Designing a minibinder for the SPOC domain of mouse RBM15B

The target is the SPOC domain of mouse putative RNA-binding protein 15B (RBM15B). The site considered here combines a helix with neighboring strands and loops, and includes several lysines and arginines.

Target sequence: LSEYAQTLQLGWNGLLVLKNSCFPTSMHILEGDQGVISGLLKDHPSGSKLTQLKIAQRLRLDQPKLDEVTRRIKQGSPNGYAVLLAIQSTPSGPGAEGMPVVEPGLQRRLLRNLVSYLKQKQAAGVISLPVGGSKGRDNTGMLYAFPPCDFSQQYLQSALRTLGKLEEEHMVIVIVRDT

The starting design is a helical minibinder of 68 residues: GISLEEIRREFDEIDVLFLEFYDLSDELKELFSEAFYIYDRLGPESEENRRRLRRIYRRIRRVVRRLQ

Backbone model:
């Protein structure tokens, strides 16, 4: 799967954060608009790329919740959403350049631990964008971090055809802009 | 009785311990799975479930200490 991700454009790299744990991650564009990614994943005060994405909420993986995500994607199509493949970042792998330093107080863990956590919770991670709660909210949206599940697999059909199966732990990231 | 506030704090620690230790033993995998089922599916509002969660929490801590 990491080799397949190298064929995709890098959309973001940095640290996913949950509680006191951080997970070095690279996110590669599967579909949608890169402007959504660069526009919503900015540190609002500075305008620079965000280096951390803190998961503060969870979305249960039940059909009514997933239908709502689908509606948001449709409302944002074609220029108001993006879908990315997230994989473990390694020092020599894709997305290693520009990875932030881990701050004191955060413990670096493998992405598979976050995936296992979300599977056990039967949930996706949720982040409101922009981080920091900007007033005047013209460019706002949501990030959903899905563990492997039936919903997220719909975005991986090309990867499945190429590889036959998805053996490495991964996540599917959905970013949708609000209007 | 065991207060809901106490159980919420203990369960938050279970989440942190999961992120650190999940894959280290089959016993921990089972303990975490049971704790998540009781807390997230059944709910901590019943006294019986709070007692179960505390037993699991104490067991997780014992296992983790042996691994350290």
């Amino acid at each position: 799967l990491s080799e397949y991700a190298q064929t995709l454009q890098l959309g973001w790299n940095g640290l996913l954060v949950l509680k006191n744990s951080c997970f070095p991650t690279s996110m590669h564009i599967l579909e949608g608009d890169q402007g959504v990614i660069s526009g919503l994943l900015k540190d609002h005060p500075s305008g620079s790329k965000l280096t951390q994405l803190k998961i503060a909420q969870r979305l249960r993986l039940d059909q009514p919740k997933l239908d709502e995500v689908t509606r948001r994607i449709k409302q944002g199509s074609p220029n108001g959403y993006a879908v990315l493949l997230a994989i473990q970042s390694t020092p020599s792998g894709p997305g290693a350049e520009g990875m932030p330093v881990v701050e004191p107080g955060l413990q670096r863990r493998l992405l598979r631990n976050l995936v296992s956590y979300l599977k056990q919770k039967q949930a996706a991670g949720v982040i409101s964008l922009p981080v920091g709660g900007s007033k005047g909210r013209d460019n706002t949206g949501m990030l959903y971090a899905f563990p492997p599940c039936d919903f997220s697999q719909q975005y991986l059909q090309s990867a499945l055809r190429t590889l036959g199966k998805l053996e490495e732990e991964h996540m599917v990231i959905v970013i949708v802009r609000d209007t | 009785g065991i207060s809901l506030e106490e159980i919420r704090r203990e369960f938050d620690e279970i989440d942190v311990l999961f992120l650190e230790f999940y894959d280290l033993s089959d016993e921990l995998k089972e303990l975490f799975s049971e704790a998540f089922y009781i807390y997230d599916r059944l709910g901590p509002e019943s006294e019986e479930n709070r007692r179960r969660l505390r037993r699991i929490y104490r067991r997780i801590r014992r296992v983790v200490r042996r691994l350290q």

All structures and binding effects described here are computed, and none has been measured. Each variant is made from the running best and compared with it, beginning with the starting design.

Q: What does Leu19→Trp + Glu20→Tyr + Asp23→Trp + Ser33→Tyr do? The starting binder cannot be placed reliably on the target, so these residues in its first two helices have no assignable contacts.

A: The variant comes out behind in the prediction. Its placement is also uncertain, so contacts offer no explanation.

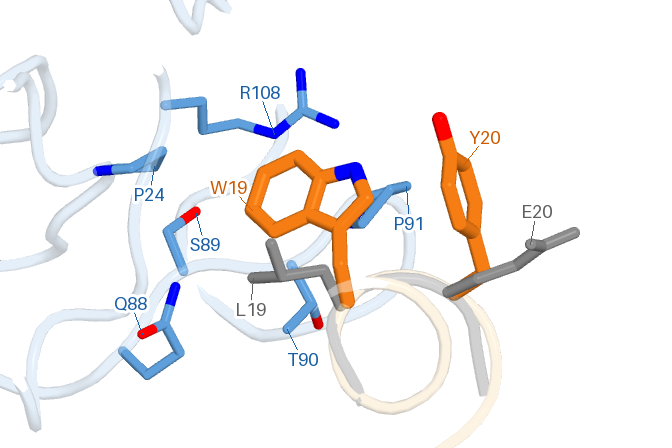
Leu19→Trp + Glu20→Tyr near target Pro24, Gln88 and Arg108, with old side chains gray, new ones orange and target residues blue. Each close-up shows one of several predicted models, with close polar atoms joined by dashes; the discussion ignores those that don't recur across predictions.

Q: What about Phe11→Tyr, at a first-helix position with no established partner?

A: It is predicted to be deleterious. The added hydroxyl leaves the binding mode unresolved.

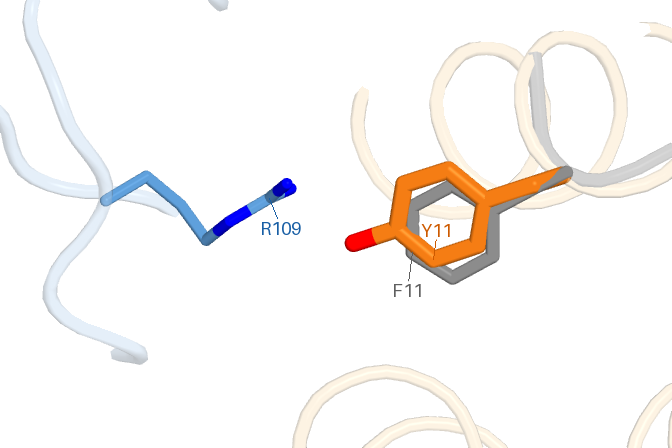
Phe11→Tyr with target Arg109.

Q: How does Phe36→Trp fare in the second helix, where contacts are equally uncertain?

A: The edit is predicted to be neutral. The larger ring brings no dependable docking, and the starting design remains the running best.

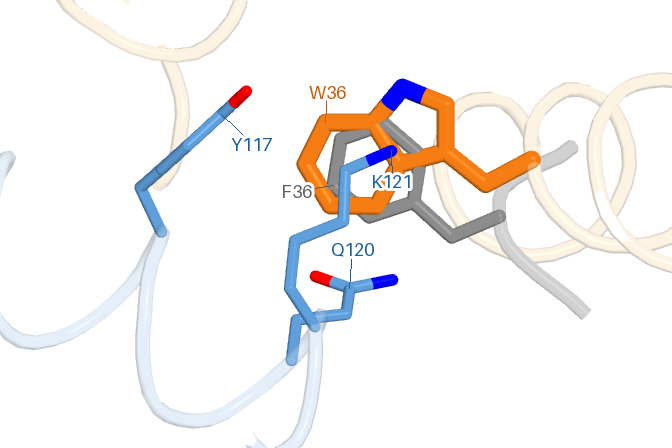
Phe36→Trp with target Tyr117, Gln120 and Lys121.

Q: What happens with Phe11→Glu, which replaces a ring of unknown contacts with an acid?

A: This is predicted to be beneficial and becomes the running best. The binder now takes a defined position, with Glu11 forming a salt bridge to target Lys121. Charge pairing, which neither Phe nor Tyr offers, probably helps orient the helix.

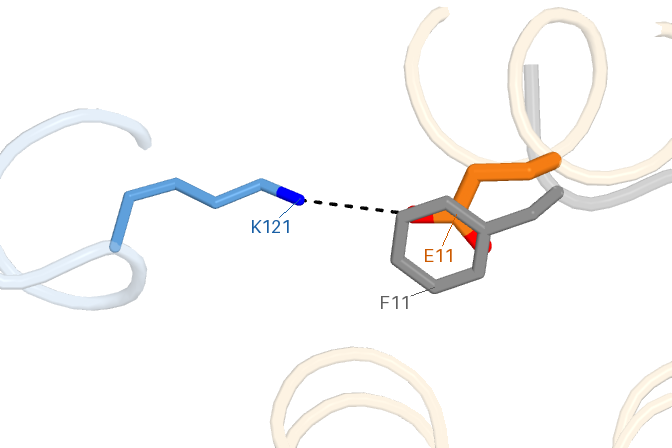
Phe11→Glu with target Lys121.

Q: In the first helix, Val16 rests against target Lys19 and Asn20. What does Val16→Ile change?

A: The variant comes out ahead in the prediction, and Ile16 is carried forward. It contacts only Lys19. The extra carbon may fit the lysine's hydrocarbon stem better, though the contacts alone do not explain the gain.

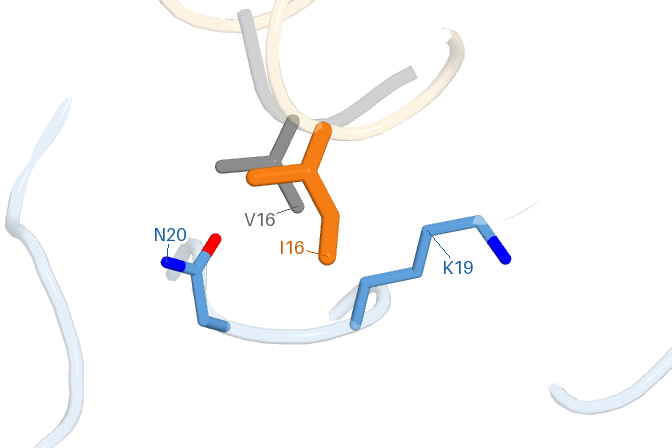
Val16→Ile with target Lys19 and Asn20.

Q: Further along that helix, Asp23 makes no lasting contact with the target. What follows from Asp23→Glu?

A: The edit is predicted to be tolerated, without benefit, and is not kept. Glu23 grazes target Asn113 and Ser116. Elsewhere, binder Glu20 gains a salt bridge to target Arg109 and packing shifts, while binder Asp40 loses its bridge to Arg58 and binder Leu19 its backbone hydrogen bond to Asn113. These changes may cancel out.

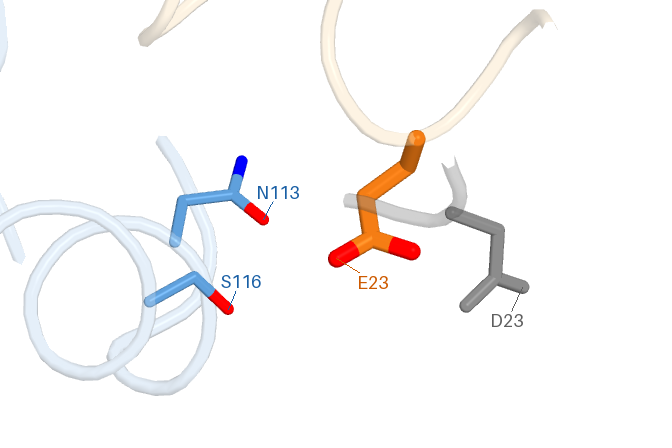
Asp23→Glu with target Asn113 and Ser116.

Q: Binder Ile16 lies against target Lys19. What is the effect of Ile16→Trp?

A: It is predicted to be severely damaging, and the binder loses its defined position. Since Val and Ile both fit, the bulky indole is probably too large here.

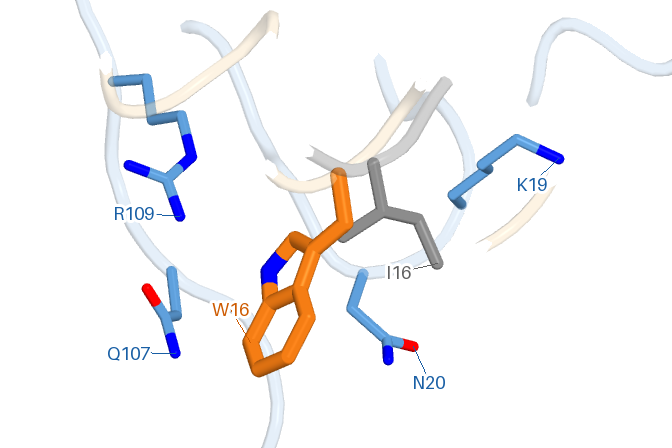
Ile16→Trp with target Lys19, Asn20, Gln107 and Arg109.

Q: How does Asp23→Glu + Leu28→Ala + Ser33→Pro + Tyr39→His fare? The last three sit in the second helix, and of all four only Ser33 reaches the target, brushing Gln120.

A: The variant falls far behind in the prediction and has no reliable placement. Proline is the natural suspect because it disrupts helical hydrogen bonding, but its effect is not isolated.

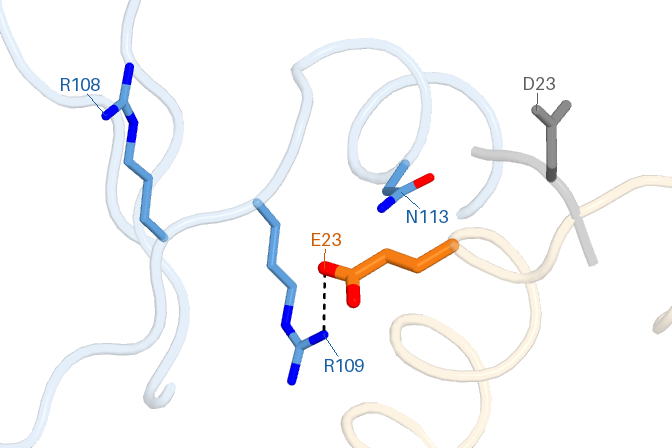
Asp23→Glu with target Arg108, Arg109 and Asn113.

Q: Phe21, in the first helix, only skims target Asn113. What does Phe21→Thr do?

A: The prediction is neutral, so Phe21 stays. Thr21 has no persistent contact. Binder Tyr22 and Lys29 gain hydrogen bonds to target Arg112 and Gln120, while binder Leu19 loses its own to Asn113. The ring at position 21 seems to contribute little.

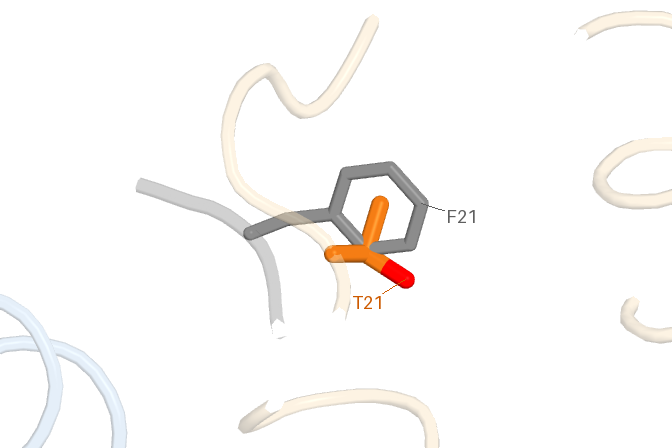
Phe21→Thr, with no target residue near enough to draw.

Q: Asp15, also in the first helix, forms salt bridges with target Lys19 and Lys121 and a hydrogen bond with Tyr117. What comes of Asp15→Trp?

A: The edit is predicted to be strongly deleterious, leaving no trustworthy binding mode. A small carboxylate can link these three partners, and a large uncharged ring presumably cannot.

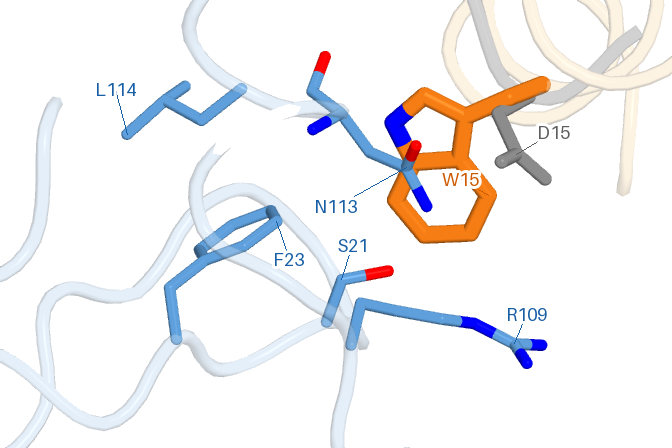
Asp15→Trp with target Ser21, Phe23, Arg109, Asn113 and Leu114.

Q: What about Glu20→Gln + Phe21→Tyr + Tyr22→Gly + Lys29→Arg? Binder Glu20 and Tyr22 lean on target Arg109 and Arg112, while Phe21 and Lys29 lightly touch target Asn113 and Gln120.

A: This variant comes out behind in the prediction. Gln20 and Arg29 keep the old contacts, but Tyr21 and Gly22 hold none. Binder Leu19 loses its backbone hydrogen bond, although Glu11 and Asp15 gain salt bridges to target Arg58. Glycine may cost both packing and helix stability, but the edits cannot be separated.

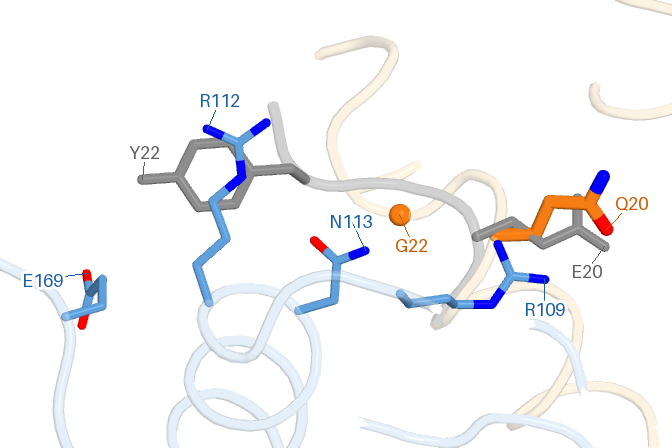
Glu20→Gln + Tyr22→Gly with target Arg109, Arg112, Asn113 and Glu169.

Q: And Phe21→Tyr + Tyr22→Gly + Lys29→Arg + Asp40→Asn? This repeats three of those edits and alters second-helix Asp40, which pairs with target Arg58 and Lys121.

A: The combination is predicted to be damaging. Positions 21, 22 and 29 disengage, and binder Leu19 again loses its hydrogen bond. Asn40 trades salt bridges for packing against target Lys121 and hydrogen bonds to Arg60 and Gln120. New salt bridges elsewhere apparently do not compensate. Gly22 remains a suspect, as does the lost charge.

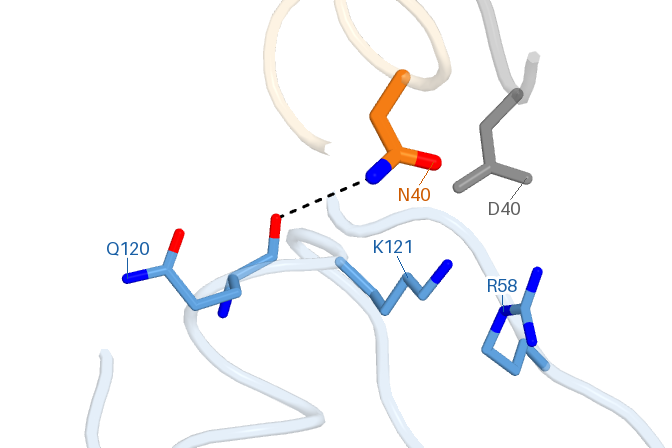
Asp40→Asn with target Arg58, Gln120 and Lys121.

Q: What does Tyr22→Glu do alone, replacing the ring that lies against target Arg112?

A: The prediction puts it behind. Glu22 contacts target Leu110 and forms no salt bridge with Arg112. Although binder Ser33 and Asp40 gain contacts, this position seems to favor aromatic packing over added charge, which also fits both glycine variants.

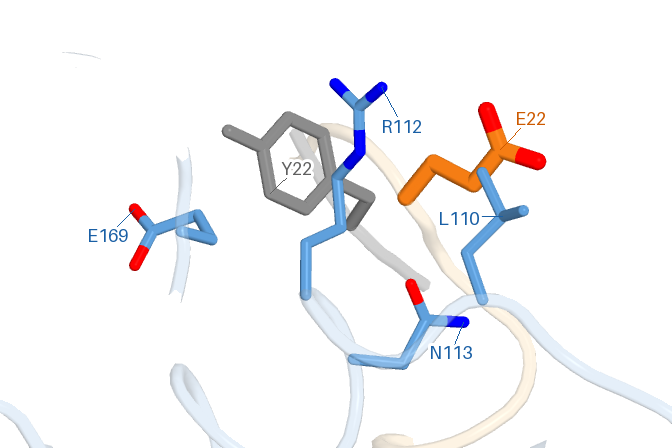
Tyr22→Glu with target Leu110, Arg112, Asn113 and Glu169.

Q: How does Asp23→Glu + Leu28→Ala + Ser46→Asp + Tyr57→Phe fare? Ser46 is in a loop and Tyr57 in the third helix, and none of the four consistently touches the target.

A: The variant is predicted to be advantageous and becomes the running best. Glu23 forms a salt bridge with target Arg112 and a hydrogen bond with Ser116, while the other three stay off the interface. Binder Glu20 pairs with target Arg109, and Tyr22 moves from target Arg112 to Ser116 and Gln120. The longer acid plausibly helps, but it is neutral alone, so credit belongs to the combination. The result also points to Pro33 or His39 as the trouble in the earlier variant sharing Glu23 and Ala28.

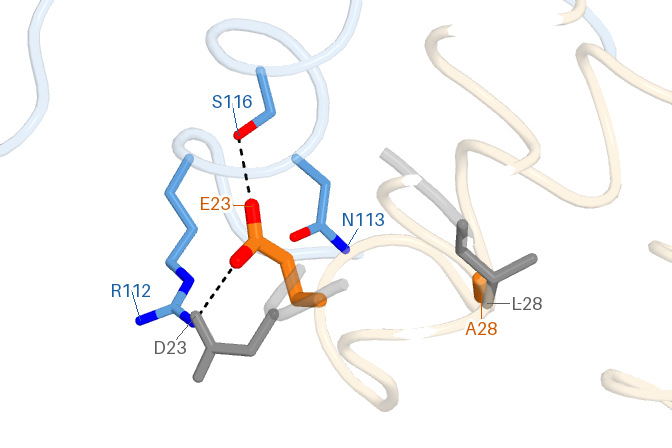
Asp23→Glu + Leu28→Ala with target Arg112, Asn113 and Ser116.

That variant is the overall best, carrying Phe11→Glu + Val16→Ile + Asp23→Glu + Leu28→Ala + Ser46→Asp + Tyr57→Phe. It comes out far ahead of the start in the prediction, with an interface modelled at moderate confidence.

Final sequence: GISLEEIRREEDEIDILFLEFYELSDEAKELFSEAFYIYDRLGPEDEENRRRLRRIFRRIRRVVRRLQ

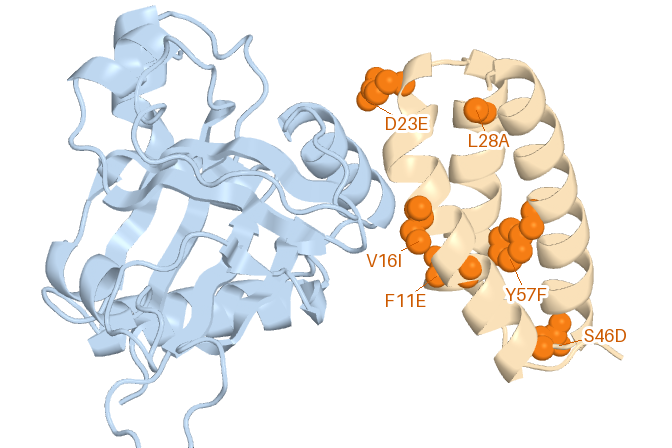
The final complex, with the target pale blue, the binder pale orange and side chains that differ from the start as orange spheres.

For this target, the predictions favor acids placed to meet its basic side chains. Binder Glu11, Asp15 and Asp40 pair with target Lys121, binder Asp12 and Asp15 with target Lys19, and binder Glu20 and Glu23 with target Arg109 and Arg112, respectively.

Between these charges, the modelled interface relies on hydrophobic and aromatic packing. Binder Ile16 supplies a medium-sized branched chain against target Lys19, and binder Leu19 meets target Leu18 and Tyr117. Binder Phe18, Tyr22 and Phe36 cover the target helix around Ser116, Tyr117 and Gln120, with a hydrogen bond from binder Ser33 to that glutamine. The predictions disfavor Phe or Tyr at binder position 11, Trp at 15 or 16, Glu at 22 and, less certainly, glycine or proline within the contacting helices.